Mutational analysis of a nanobody designed against a YlbF family regulator

The target is a YlbF family regulator from Clostridia: MAKDAITMFKEAAAQLQREEAYLALEGTRKKNDEDEALQQLIGDFNLARIDLNSELSKSADKDQDKVNELNVKVNQLYNDIMANQSMAAYNEAKAELESVMNYVNAIINTAVNGGDPMTVEEPQQGGCSGSCASCSGCH

The starting nanobody, numbered sequentially along its chain, is: QVQLQESGGGLVQAGGSLRLSCAVSGITFAFFEMYWYRQAPGKQRELVAIIDFSGEIKYADSAKGRFTISRDNTKNTVYLQMDNLKPEDTAVYYCNARDFRDSYWGQGTQVTVSS

The two are predicted to dock like this:
């Protein structure tokens, strides 16, 4: 009973680091960084974006055909990056952790505005009762 | 270390104007899409405006015709010019930088519009 709120928040944050959502993000981040094909795509994407920005910054000598070509290239590389399995797994883990953090933030914000944090419900995710077609399944 | 610092908020009368700024460090700013969001008390955070890395802009319906987003890649700064402000625009305004992998948020700046 002697713990203050700051100490309890530090302990809760430390516990969050041991939970599956956090560990999945760490694991998928590492796998993402180790995926050589993905890192090549990212490198190519960054180079294409540098070339595009350089061409767009020209005032008198802008080559519109080059801008169009670079836009197509940048968009294709972006789609390839997002379709990469290591990247997709990382983005899924990131979305899950973000959902947890949204819940935590809702709890804290309710409390500091004079509400009862124990009444804050977890945001509904994917659970849509009764109708599979309109709510991506049920609930 | 990535930092997004909003400024330019404050108290203004209805019909007035404010210009928000968000200074960004610790990333390659030119690669990021820049967003403005706002959150009024008791409401969910809502999108206000987007400017992508090539300068293409989109606005939420509530912002069209009154707000203008812009960016200066040489100063690593995104701006939101807010004109004809209404009491309904009262909120904390947040900047957000996103790319294909990362998303970073500022701490927010309070805008209060009095009637």
């Amino acid at each position: 009973m002697a713990k203050d709120a700051i100490t309890m928040f530090k302990e809760a944050a430390a516990q969050l680091q041991r939970e599956e959502a956090y560990l999945a993000l760490e694991g998928t981040r590492k796998k993402n960084d180790e995926d050589e094909a993905l890192q090549q795509l990212i490198g190519d994407f960054n180079l294409a974006r540098i070339d595009l920005n350089s061409e767009l910054s020209k005032s008198a000598d802008k080559d519109q055909d080059k801008v169009n070509e670079l836009n197509v290239k940048v968009n294709q590389l972006y789609n390839d990056i997002m379709a990469n399995q290591s990247m997709a797994a990382y983005n899924e883990a990131k979305a899950e952790l973000e959902s947890v953090m949204n819940y935590v933030n809702a709890i804290i914000n309710t409390a500091v505005n004079g509400g009862d944090p124990m009444t804050v419900e977890e945001p509904q995710q994917g659970g849509c009762s009764g109708s599979c077609a309109s709510c991506s399944g049920c609930h | 270390q990535v930092q997004l610092q909003e400024s330019g908020g404050g108290l203004v009368q209805a019909g007035g104007s404010l210009r928000l700024s968000c200074a960004v460090s610790g990333i390659t700013f030119a690669f990021f899409e820049m967003y403005w969001y706002r959150q009024a008390p008791g409401k969910q955070r809502e999108l206000v405006a987007i400017i992508d890395f090539s300068g293409e802009i989109k606005y939420a319906d509530s912002a069209k015709g009154r707000f203008t987003i812009s960016r200066d890649n040489t100063k690593n700064t995104v701006y939101l010019q807010m004109d004809n402000l209404k009491p309904e625009d009262t909120a904390v305004y947040y900047c957000n930088a996103r790319d294909f992998r990362d998303s970073y948020w500022g701490q927010g700046t309070q805008v209060t519009v009095s009637s």

All structures and changes in binding described here are computed predictions, not measurements.

Trial 1. The starting nanobody, which serves as the first working design, receives Ser54Ala in CDR2 and Asp102Arg in CDR3. It cannot be placed reliably on the target, so neither original residue has assignable contacts. The variant behaves in the prediction as a compromised binder and is discarded. Its position is also uncertain, leaving the decline unexplained.

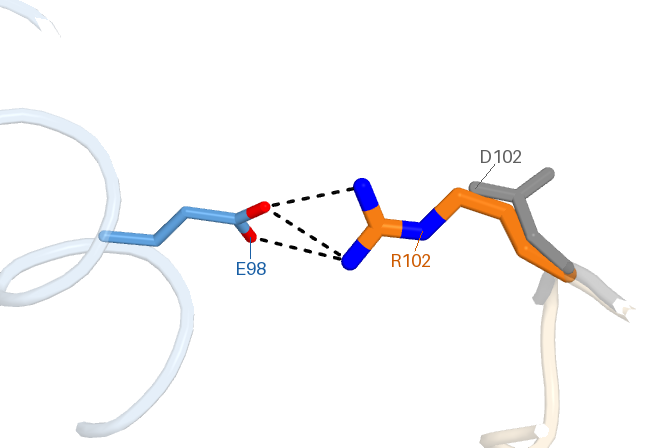
Asp102Arg near target Glu98, with the old binder laid onto the new pose, the old side chain in gray, the new one in orange and the target residue in blue. Dashes in these pictures mark polar contacts in a single prediction; a bond that most other predictions lack is treated as absent in the text.

Trial 2. Ala30Leu enlarges a CDR1 residue whose contacts are likewise undefined. The variant's predicted affinity is higher than that of the working design, which it replaces. The nanobody now takes a definite position, with Leu30 against target Arg49, Ile50 and Asn53 and a backbone hydrogen bond to Arg49. Leucine probably reaches nonpolar surface on this helix that alanine is too short to cover.

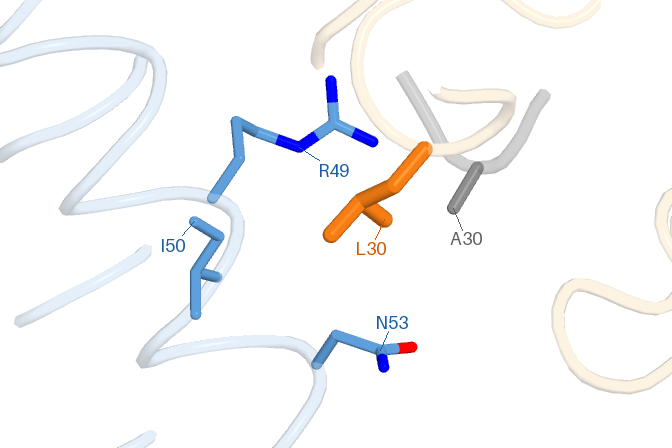
Ala30Leu with target Arg49, Ile50 and Asn53.

Trial 3. Tyr35Phe in CDR1 is combined with Arg101Met in CDR3. Tyr35 has no persistent partner, while Arg101 forms a salt bridge with target Asp33, meets Tyr90 through packing and a backbone hydrogen bond, and lies near the similarly charged Arg29. The pair is predicted to favor binding and is retained. In a shifted pose, Met101 rests against target Arg29 and Asn32 and makes backbone hydrogen bonds to Arg29 and Tyr90, while Phe35 remains unengaged. Relief of charge repulsion may outweigh the lost salt bridge, although this trial does not separate the mutations.

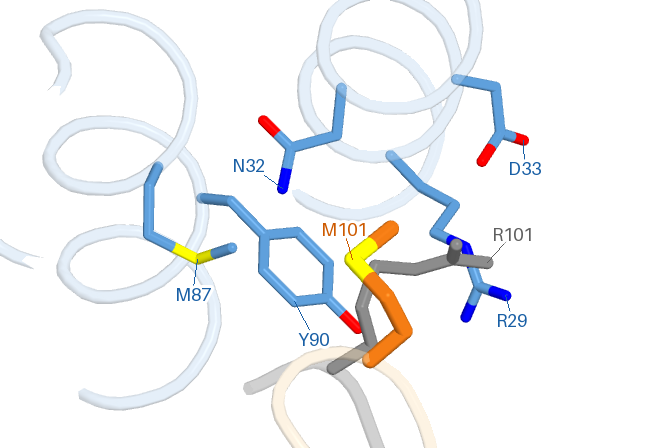
Arg101Met with target Arg29, Asn32, Asp33 and Tyr90.

Trial 4. Arg98Tyr replaces a CDR3 residue that makes no lasting contact with the target. The mutation severely undermines the modelled interaction and is rejected. The nanobody no longer settles into a reliable pose. Direct contacts do not explain this; the arginine may support the loop's shape or charge balance.

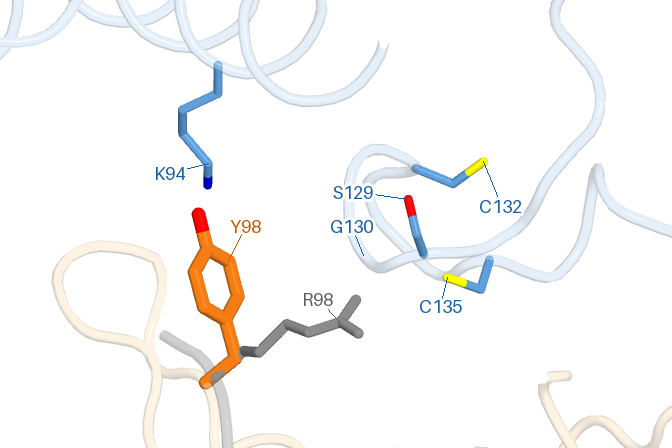
Arg98Tyr, laid onto the earlier design's pose, with target Lys94, Ser129, Cys132 and Cys135.

Trial 5. Phe31Met in CDR1 accompanies the reversion Met101Arg in CDR3. Phe31 lies against target Asn46 and Ile50, and Met101 engages Arg29, Asn32 and Tyr90. The variant is modelled as a greatly compromised binder and is dropped. Met31 keeps both neighbors and adds target Arg49. As the pose shifts, Arg101 pairs with target Asp33 and contacts Met87, Tyr90 and Lys94, but again approaches Arg29, which loses its salt bridge to binder Asp102. Unfavorable electrostatics is a plausible cause, though Met31 may contribute.

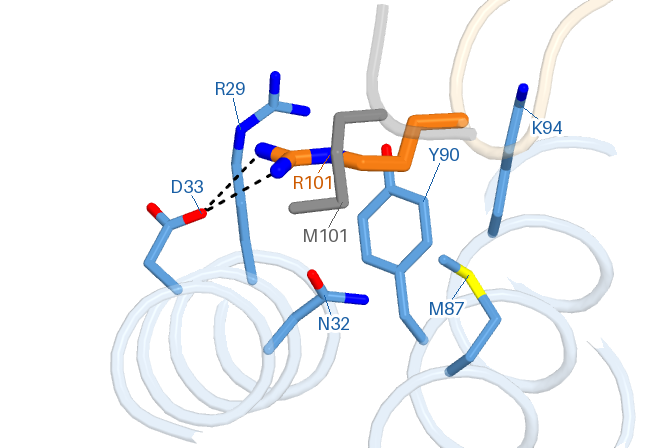
Met101Arg with target Arg29, Asp33, Met87, Tyr90 and Lys94.

Trial 6. Ser54Trp alters a CDR2 residue that only grazes target Asn71. The computed affinity rises, and the variant becomes the working design. Trp54 lies against target Val74, Asn75 and Tyr78 and hydrogen-bonds to Asn75, suggesting that this helix suits a broad ring bearing a donor group. The pose also adjusts: binder Lys43 and Phe100 gain backbone hydrogen bonds to target Asn109 and Lys94, respectively, and binder Gln44 meets target Pro123, while binder Asn73 loses its hydrogen bond to target Asn53.

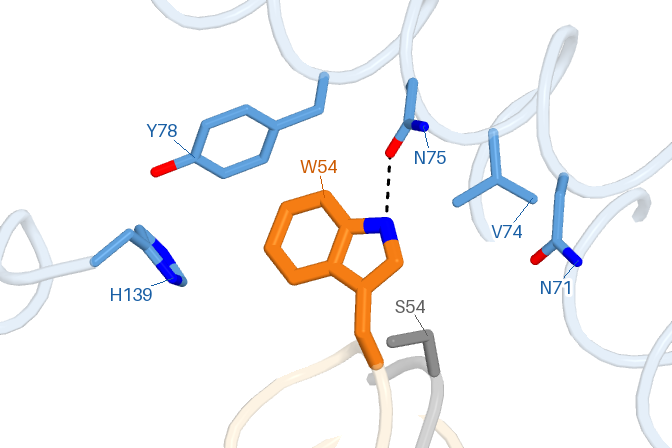
Ser54Trp with target Asn71, Val74, Asn75 and Tyr78.

Trial 7. Arg98His changes the CDR3 arginine, which now brushes target Ser136. The mutation is predicted to be unfavorable for binding and is not kept. His98 finds no stable partner, and the backbone hydrogen bond between binder Phe100 and target Lys94 disappears. Since both ring replacements fare poorly, arginine's length or charge may matter indirectly.

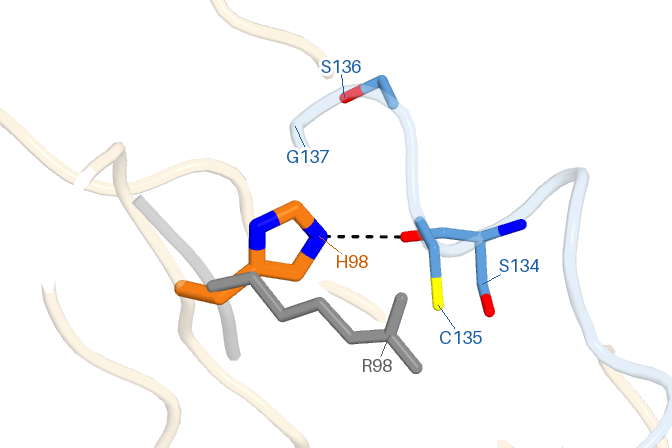
Arg98His with target Ser134, Cys135, Ser136 and Gly137.

Trial 8. Phe53Leu in CDR2 is paired with Phe100Tyr in CDR3. Phe53 contacts target Phe45, Arg49 and Tyr78, while Phe100 sits among Ile42, Phe45, Tyr78, Ile81, Met82 and Met87. Owing to these mutations, the predicted interaction is greatly weakened, and both phenylalanines stay. Leu53 retains only target Arg49, Tyr100 loses Tyr78, Met82 and the backbone bond to Lys94, and the altered pose also costs contacts at binder Leu30, Lys43 and Trp54. Leucine may fill its site poorly, and a hydroxyl may be costly in so hydrophobic a pocket, but their shares cannot be distinguished.

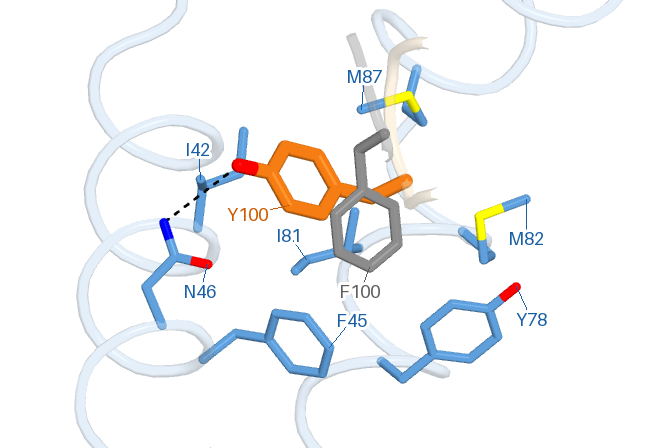
Phe100Tyr with target Ile42, Phe45, Tyr78, Ile81, Met82 and Met87.

Trial 9. Asp102Ala removes the CDR3 carboxylate that pairs with target Arg29. The variant is predicted to be a poorer binder, so aspartate remains. Ala102 has no lasting contact, and the nanobody moves, giving up the interactions its Lys43, Gln44 and Phe100 gained in trial 6 while recovering the Asn73 hydrogen bond. The missing salt bridge is the likeliest cause.

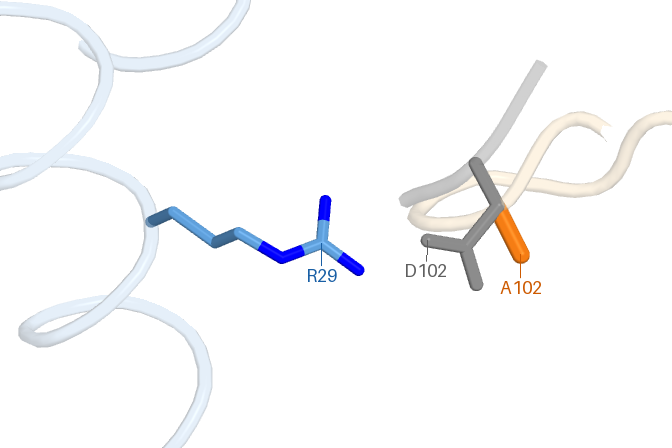
Asp102Ala with target Arg29.

Trial 10. Tyr59Met in CDR2 is introduced with Asp99Ser in CDR3. Tyr59 has no consistent target contact, and Asp99 only skims target Lys94. The computed affinity is about the same as that of the working design, which is left unchanged. Neither new residue engages the target. The pose shifts with the same peripheral losses and gain as in trial 9, and binder Leu30 regains packing against target Arg49. Those peripheral contacts therefore seem exchangeable, strengthening the case for the Asp102 salt bridge.

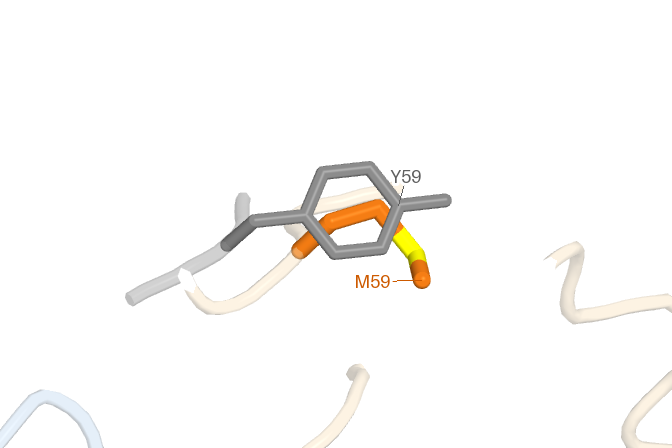
Tyr59Met, with no target residue near enough to be drawn.

Trial 11. Phe31Leu in CDR1 is combined with Lys58Gln in CDR2. Phe31 touches target Asn46 and Ile50, whereas Lys58 has no regular partner. The combination is predicted to be favorable for binding and is carried forward. Leu31 preserves both contacts and adds a backbone hydrogen bond to target Arg49; Gln58 stays unengaged, and binder Trp54 loses its packing against target Asn75. A more compact hydrophobic residue may let the CDR1 backbone approach the helix, although an effect of removing the lysine charge cannot be excluded.

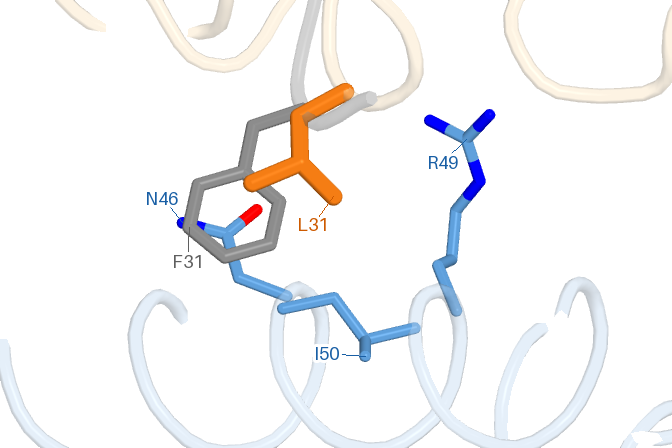
Phe31Leu with target Asn46, Arg49 and Ile50.

Trial 12. Phe35Tyr restores the original CDR1 residue where phenylalanine makes no sustained contact. The mutation leaves the modelled interaction essentially undisturbed and is not adopted. Tyr35 merely brushes target His139, so its hydroxyl appears to matter little. This points to Arg101Met as the useful change in trial 3, albeit in a different background.

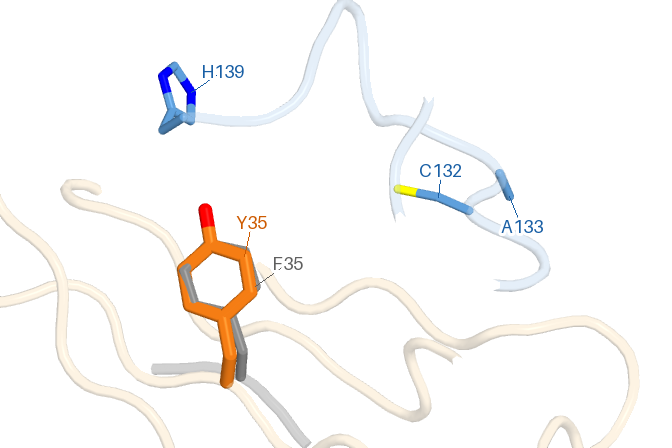
Phe35Tyr with target Cys132, Ala133 and His139.

Trial 13. Phe53Ser removes the CDR2 ring that rests against target Phe45, Arg49 and Tyr78. The variant behaves in the model as a severely compromised binder and is rejected. Ser53 offers only a hydrogen bond to target Arg49. Binder Leu31 and Trp54 gain packing against target Arg49 and Phe45, respectively, but Trp54 loses its bond to Asn75. A small polar group apparently cannot replace the aromatic packing.

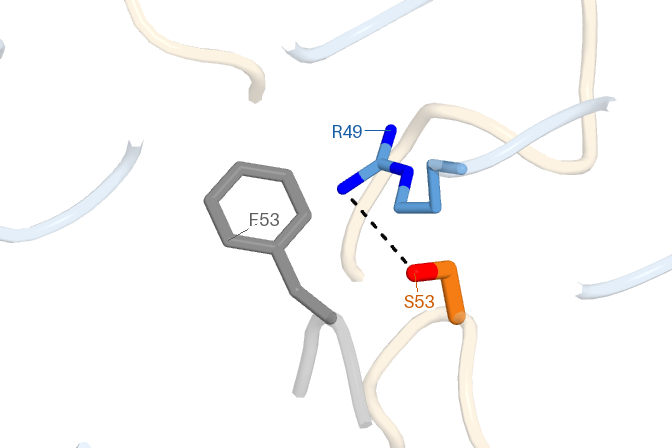
Phe53Ser with target Arg49, the old binder laid onto the new pose.

Trial 14. Phe35Tyr, at the unengaged CDR1 site, is joined by Phe53Gln, which replaces the same CDR2 ring beside target Phe45, Arg49 and Tyr78. The expected affinity is far lower, and the working design stands. Gln53 keeps only the backbone hydrogen bond to target Arg49, and Tyr35 grazes Gly137. In the shifted pose, binder Leu31 and Ala40 lose their backbone bonds to the target. Because Phe35Tyr alone is neutral, loss of the ring at position 53 is probably responsible.

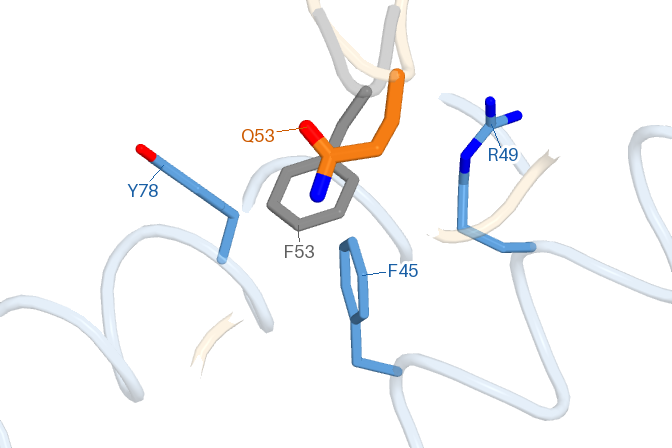
Phe53Gln with target Phe45, Arg49 and Tyr78.

Trial 15. Leu31Ala shortens the CDR1 residue that covers target Asn46 and Ile50 and makes a backbone hydrogen bond to Arg49. The mutation is computed to be unfavorable for binding, so leucine is kept. Ala31 reaches only target Asn46, and as the pose moves, binder framework residues Gln39 and Ala40 lose contacts with target Asn105 and Asn109. The position seems to need enough nonpolar bulk to reach target Ile50, as phenylalanine, methionine and leucine all do.

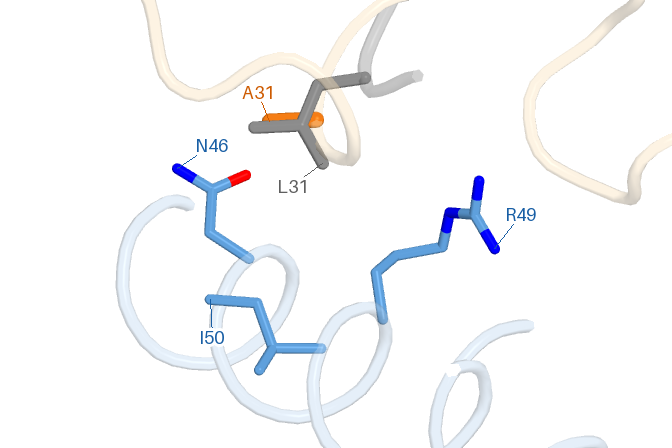
Leu31Ala with target Asn46, Arg49 and Ile50.

The best design is that of trial 11, which carries Ala30Leu, Phe31Leu, Tyr35Phe, Ser54Trp, Lys58Gln and Arg101Met. It is predicted to bind far better than the starting nanobody, through a confidently modelled interface.

Its sequence is: QVQLQESGGGLVQAGGSLRLSCAVSGITFLLFEMFWYRQAPGKQRELVAIIDFWGEIQYADSAKGRFTISRDNTKNTVYLQMDNLKPEDTAVYYCNARDFMDSYWGQGTQVTVSS

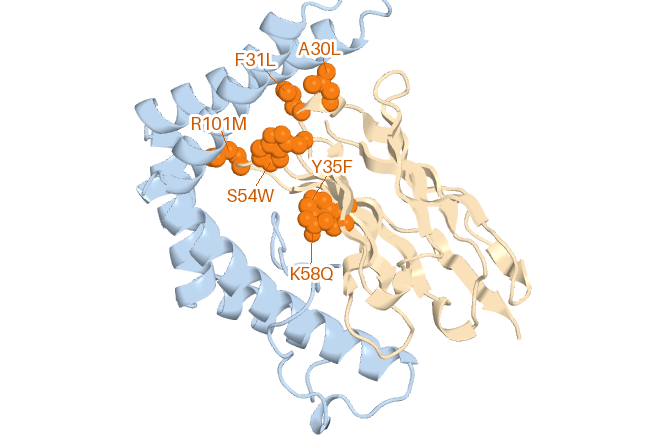
The final complex, with the target in pale blue, the binder in pale orange and the side chains that differ from the start as orange spheres.

Overall, the predictions favor a binder that covers the hydrophobic helical surface around target Phe45 and Tyr78 with aromatic side chains. Single mutations support phenylalanine at binder position 53 and tryptophan at 54, while the case for Phe100 rests on its extensive packing and a paired mutation. Leucines at binder positions 30 and 31 suit the neighboring surface around target Ile50. Near target Arg29, the preferred arrangement is an uncharged residue such as methionine at binder position 101 and an aspartate at 102. Framework contacts with target Asn105, Asn109, Asn113 and Pro123 extend the interface, though their importance is not tested directly.

The predictions disfavor small or polar residues at binder position 53, alanine at 30, 31 or 102, and probably both a hydroxyl at 100 and positive charge beside target Arg29. They also favor keeping binder Arg98, showing that a residue with almost no target contact is not necessarily free to change.